Biochemist: The target is an MmcQ/YjbR family DNA-binding protein from Stomatobaculum longum, possibly just one domain. The site is mostly loops, with a little strand, and our binder is a helical miniprotein of 94 residues.

Target: MTRQELFVLAQQKYGTAPEYPWQDDNAVLRRKDNEKWYAVVLKVAASKLGLTETGEIELLNVKCDPVLLASLRTQAGYFPAYHMNKEKWLSVCLGAPALDAAIADLLALSYELTGPKKRG

Starting binder: SEDEEDEEELEEYVVELLRELMPDDEDPAYFVLRRLGFSARESARIVAAYARAAERGEDPDATARALIRRFARRNRREILRRWREMRRRRRARQ

Structural biologist: The structures and binding effects are all computed rather than measured, so they may be mistaken.

Biochemist: The first step is E20D+D25Q+R90Q. Binder E20 has no steady contact, D25 touches target K36, and R90 lies against target W22. What do you predict for engagement?

Structural biologist: Probably weaker engagement, so the starting design stays. D20 still has no steady partner, Q25 meets target E35, and Q90 only grazes target P21 and Q23. Binder Y13 also loses its hydrogen bond to target W22. Less contact with that ring may matter, but the three changes share the blame.

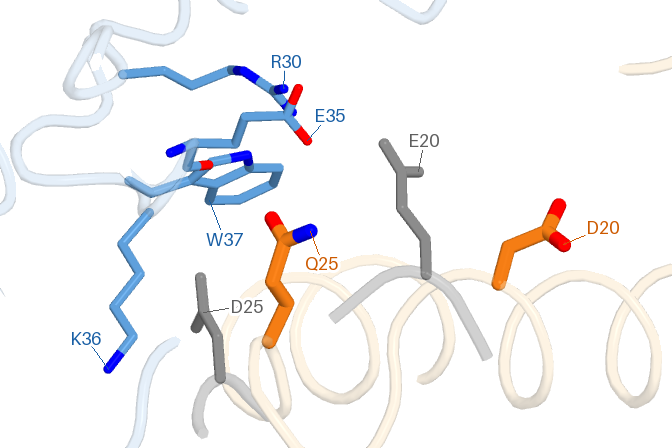
D25Q and E20D near target R30, E35, K36 and W37, with old side chains gray, new ones orange and target residues blue. Each close-up shows one of several predicted models, with close polar atoms joined by dashes; a bond that most other predictions lack is treated as absent in the text.

Biochemist: Binder M86, in helix 5, rests on target W22. Does M86Y sacrifice strength?

Structural biologist: Yes, predicted strength falls, and methionine stays. Tyrosine still reaches W22, but binder Y13 and R90 lose their contacts with it, and binder D27 leaves target M84. A rigid ring may crowd a space that flexible methionine fits.

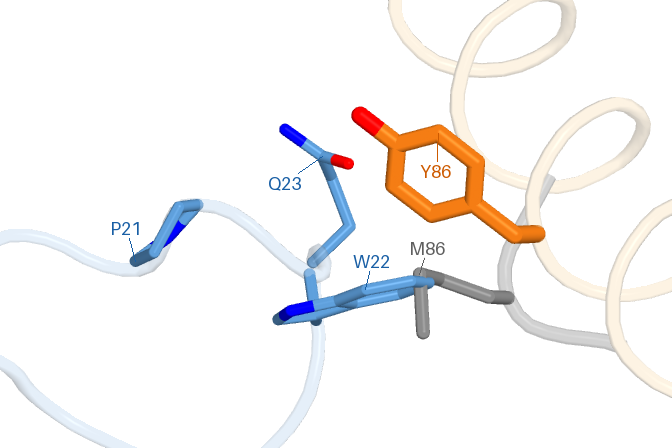
M86Y beside target P21, W22 and Q23.

Biochemist: Binder F31, in helix 2, sits among target W22, W37, V40, L42, H83 and M84. Would you keep F31I or drop it?

Structural biologist: Drop it; predicted binding suffers badly. The variant has no reliable placement on the target. Isoleucine is hydrophobic too, but presumably lacks the reach and flat face to fill this aromatic-rich pocket.

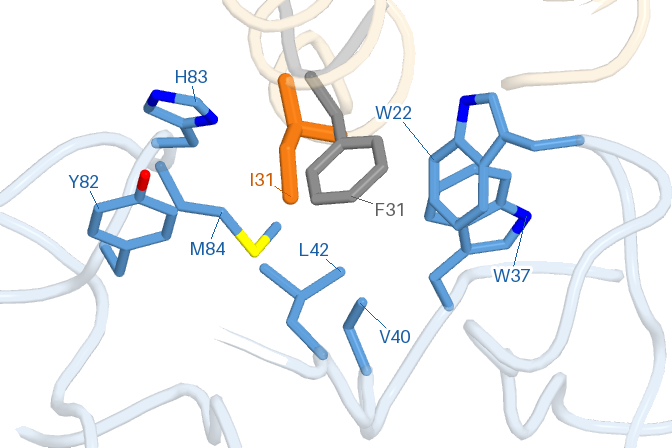
F31I among target W22, W37, V40, L42, Y82, H83 and M84.

Biochemist: Its neighbour Y30 lies along target H83, M84 and N85. Is Y30W expected to enhance or reduce affinity?

Structural biologist: Expected to enhance it, making this the best design so far. Tryptophan touches M84 and N85, though no longer H83. Its broader ring may cover that stretch of loop more closely.

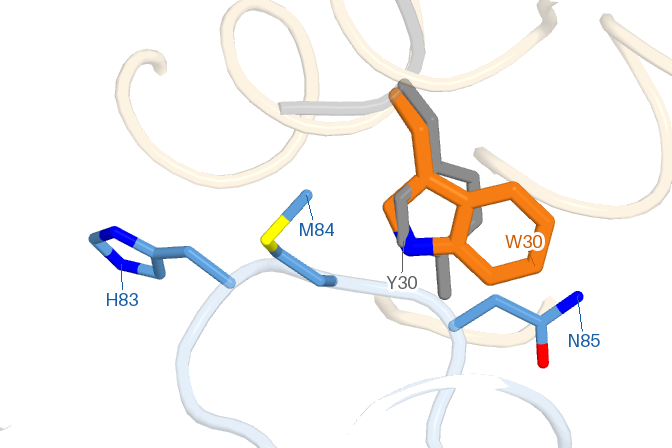
Y30W alongside target H83, M84 and N85.

Biochemist: Binder P28, early in helix 2, sits against target W37. Is binding worse or better with P28A?

Structural biologist: Much worse, as modelled, so proline stays. Alanine still touches W37. Binder D25 gains a hydrogen bond to the W37 backbone, and binder D27 a salt bridge to target K63. However, binder E26, D27 and R35 lose contacts with target N85, M84 and H83, respectively. Proline's rigidity may set how the helix meets that loop.

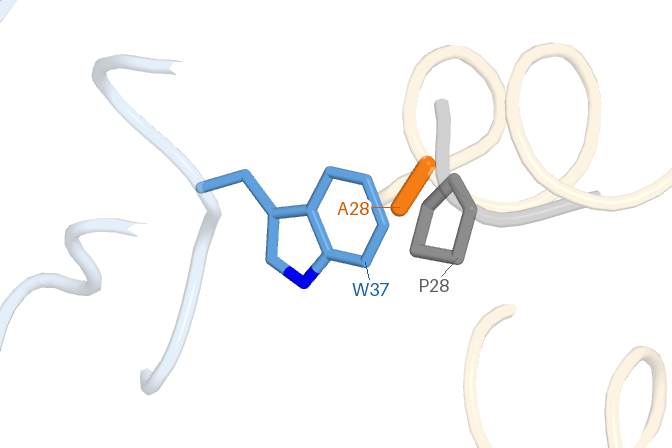
P28A next to target W37.

Biochemist: Back to binder F31, now surrounded by target W22, N26, W37, V40, L42 and H83. What would F31V do to engagement?

Structural biologist: Probably weaken it greatly, so we retain phenylalanine. No dependable bound arrangement emerges. Valine is smaller still than isoleucine, and likely leaves the same pocket underfilled.

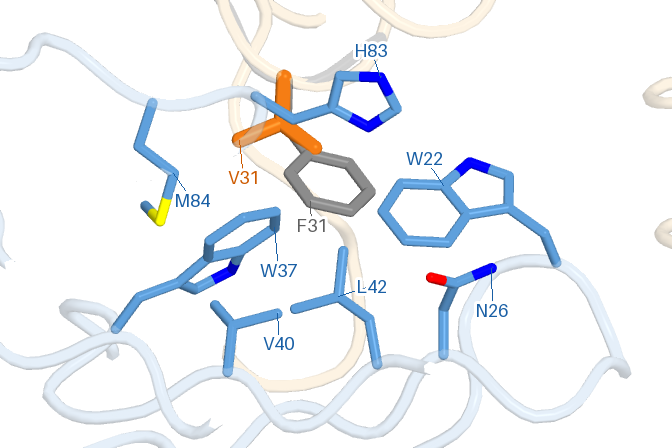
F31V, laid onto the earlier design's pose, among target W22, N26, W37, V40, L42, H83 and M84.

Biochemist: Binder R34, further along helix 2, leans on target H83. Does R34F cost binding strength?

Structural biologist: Yes, the predicted cost is large, and the change is discarded. Phenylalanine touches target H83 and M84, while binder W30 loses its contact with M84. The new ring may compete with tryptophan for that surface.

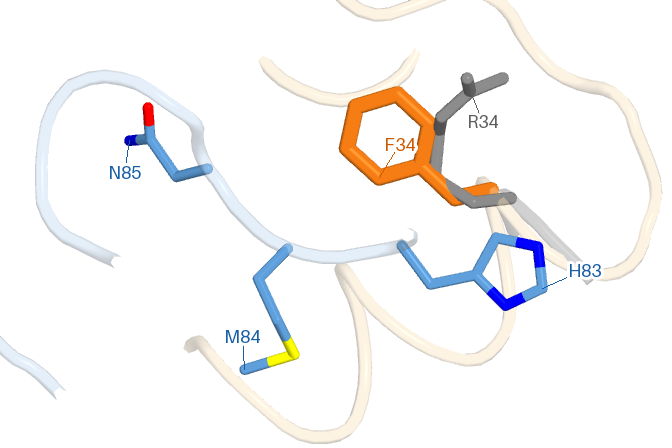
R34F near target H83, M84 and N85.

Biochemist: And binder W30 itself, lying over target M84 and N85: keep or drop W30Q?

Structural biologist: Drop it; computed binding is far poorer, and the binder's position becomes uncertain. Tyrosine and tryptophan both offer a broad aromatic face, which flexible, polar glutamine probably cannot replace.

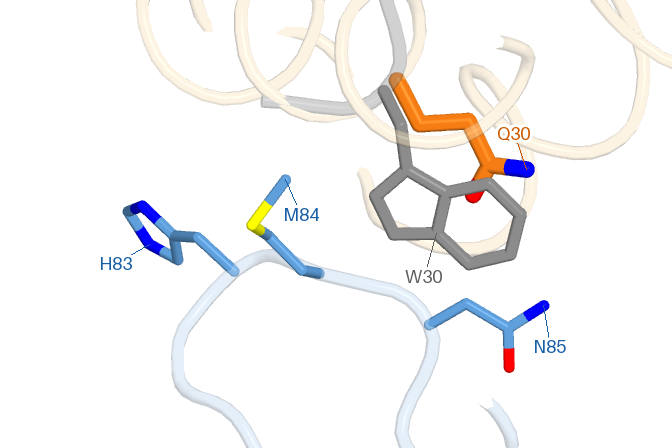
W30Q beside target H83, M84 and N85.

Biochemist: Binder Y13, in helix 1, hydrogen-bonds to target W22. Should Y13V raise or lower affinity?

Structural biologist: It is expected to lower it sharply, so tyrosine stays. There is no trustworthy model of the complex. Valine has neither the length nor the hydroxyl for that bond, and either loss could matter.

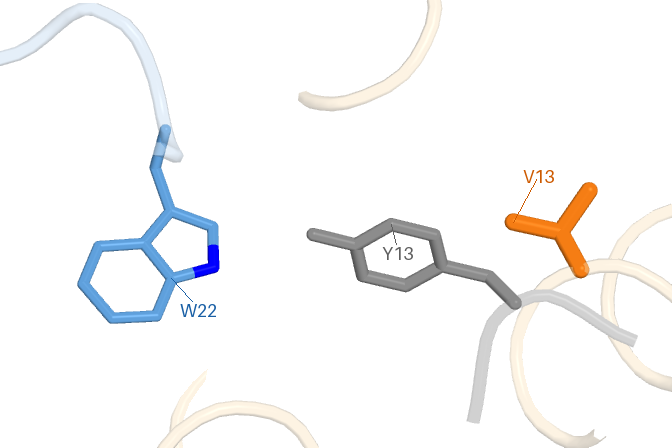
Y13V with target W22.

Biochemist: Returning to binder M86 and its contact with target W22, is M86V worse or better?

Structural biologist: Far worse in the prediction, with no convincing docked position, and we leave it behind. Valine is probably too short, and its branching suits helices poorly. Taken with tyrosine, that suggests a need for a long, pliable side chain.

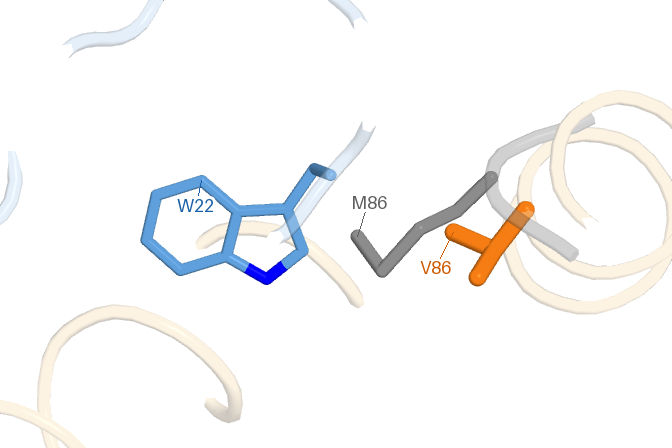
M86V with target W22.

Biochemist: Binder R34 still rests against target H83. What consequence do you predict for R34S?

Structural biologist: Probably stronger engagement, and it joins W30 in the best design so far. Serine stays against H83 and adds a hydrogen bond to it. Binder D27 gains contact with target W37, while binder R35 leaves target W22. A small polar group seems to suit the histidine without the crowding suspected for phenylalanine.

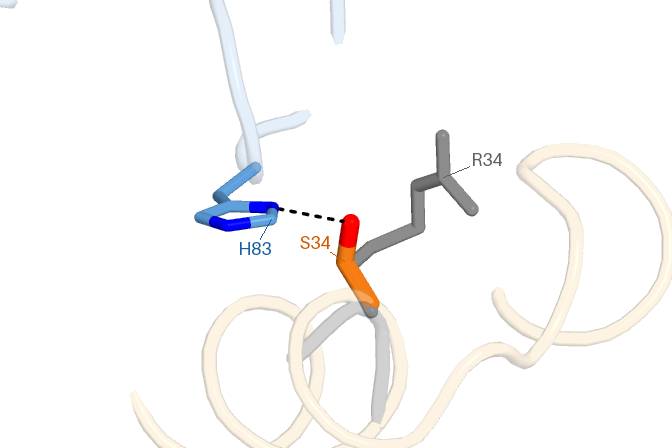
R34S next to target H83.

Biochemist: Now P28L, replacing the binder proline against target W37. Is strength sacrificed?

Structural biologist: Yes, heavily, by prediction, so proline remains. The binding arrangement is left unresolved. Smaller alanine and larger leucine both fare badly, which points to proline's shape or backbone constraint more than its size.

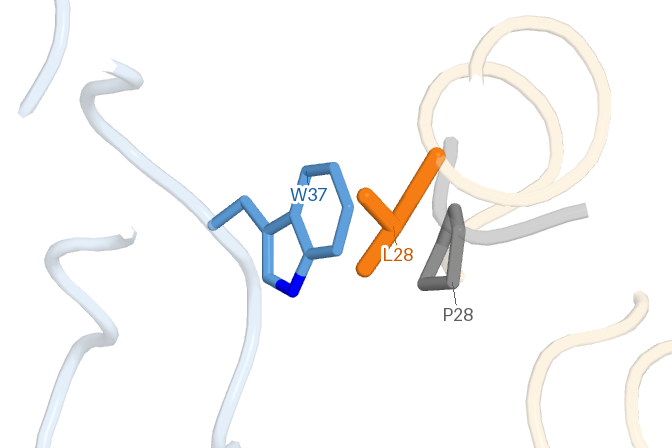
P28L, laid onto the earlier design's pose, beside target W37.

Biochemist: Binder R90, in helix 5, lies on target W22. Would you keep R90L?

Structural biologist: Keep it; predicted binding improves, giving a new best design so far. Leucine touches the same tryptophan. It plausibly supplies nonpolar contact without bringing a charge along, something the polar glutamine tried earlier would do less well.

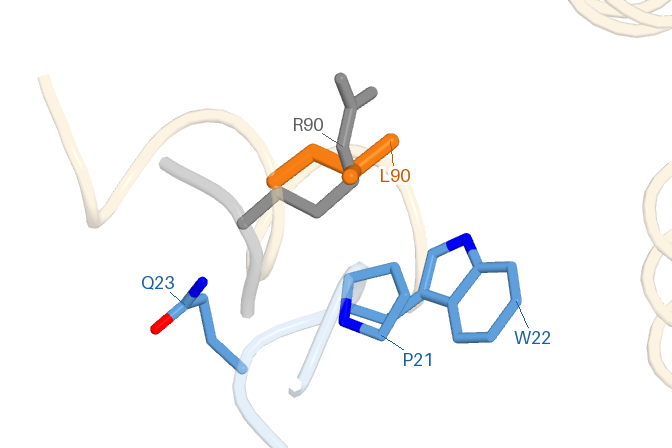
R90L near target P21, W22 and Q23.

Biochemist: With S34 and L90 in the binder, P28 still meets target W37. Is P28A expected to enhance or reduce affinity in this setting?

Structural biologist: Expected to reduce it greatly, so it is dropped again. Alanine retains the W37 contact, binder F31 trades target N26 for M84, and binder R89 gains a salt bridge to target D24. As before, binder E26 loses target N85 and binder D27 loses target M84, supporting the idea that proline positions its neighbours.

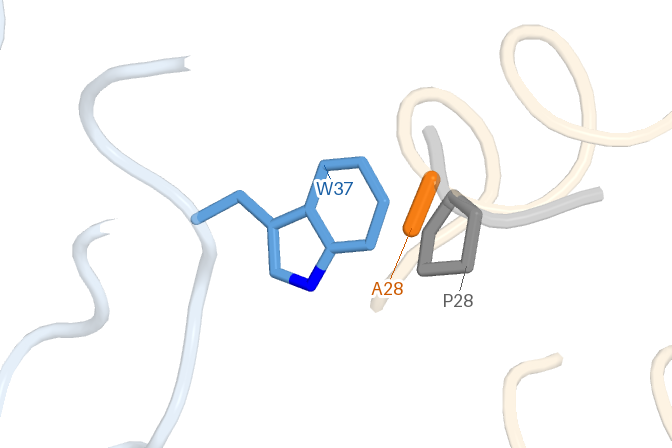
P28A against target W37.

Biochemist: Next is R35M+A40D+R93A. Binder R35 forms a salt bridge with target D24 and touches H83. Binder A40, in helix 3, has no steady contact, and binder R93 touches target Q23. Worse or better?

Structural biologist: Better, as computed, and all three enter the best design so far. M35 nestles against target W22 and H83, D40 forms a salt bridge with target K86, and A93 still touches Q23. Binder R89 now contacts target Q23 and pairs with target D24, while binder F31 gains target M84. Nonpolar contact and the new charge pairs could each help, but no single change can be credited.

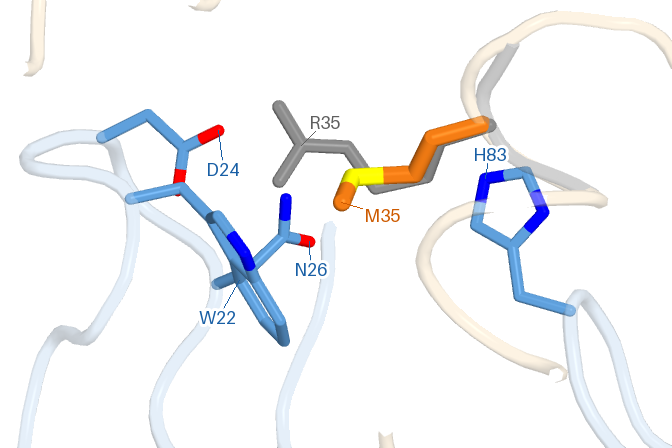
R35M among target W22, D24, N26 and H83.

Biochemist: Take that binder R89, against target Q23 and salt-bridged to target D24. What do you predict for R89W?

Structural biologist: Probably much weaker engagement, so arginine stays. The binder shifts, and the new tryptophan meets target E19, Y20, P21 and R30. Other contacts form, including a salt bridge from the binder's own D24 to target K117. But that aspartate loses its backbone hydrogen bond to target K36, binder Y13 loses target W22, and binder D27 loses target W37. Exchanging a charge partner for a bulky ring seems to unsettle the wider interface.

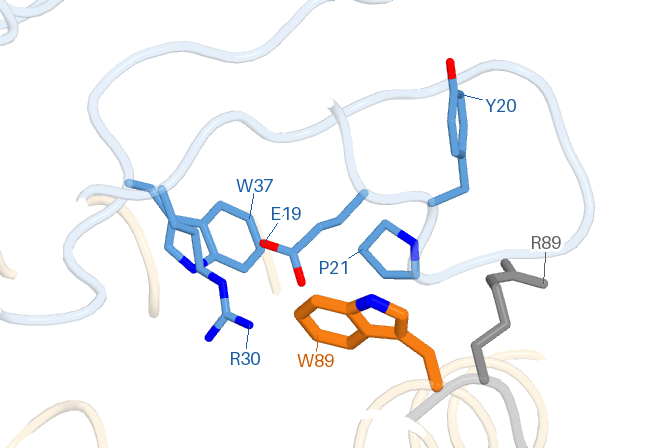
R89W near target E19, Y20, P21, R30 and W37, with the old binder laid onto the new pose.

Biochemist: Which design comes out best overall?

Structural biologist: The one carrying Y30W+R34S+R35M+A40D+R90L+R93A. It is predicted to bind far better than the start, and its interface is modelled with confidence.

Final binder: SEDEEDEEELEEYVVELLRELMPDDEDPAWFVLSMLGFSDRESARIVAAYARAAERGEDPDATARALIRRFARRNRREILRRWREMRRRLRAAQ

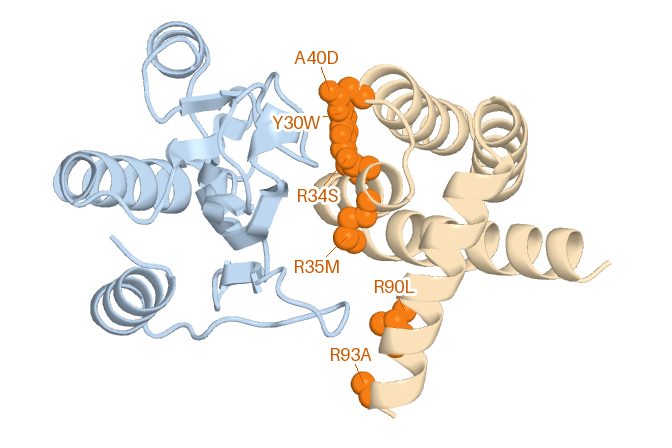
The whole final complex, with the target pale blue, the binder pale orange and side chains that differ from the start as orange spheres.

Biochemist: So what does this target want from a binder?

Structural biologist: The predictions favor a core on helix 2: phenylalanine at binder position 31 in the pocket, proline at 28 against target W37, tryptophan at 30 over target M84 and N85, and small, polar serine at 34 by target H83. Around target W22, they favor the binder's hydrogen-bonding Y13, flexible M86 and nonpolar L90.

At the edges, they favor binder R89 opposite target D24. Binder M35, A93 and the D40 facing target K86 are supported only as a group.

They argue against short, branched side chains at binder positions 13, 31 and 86, bulky rings at 34, 86 and 89, glutamine at 30, and giving up the proline at 28.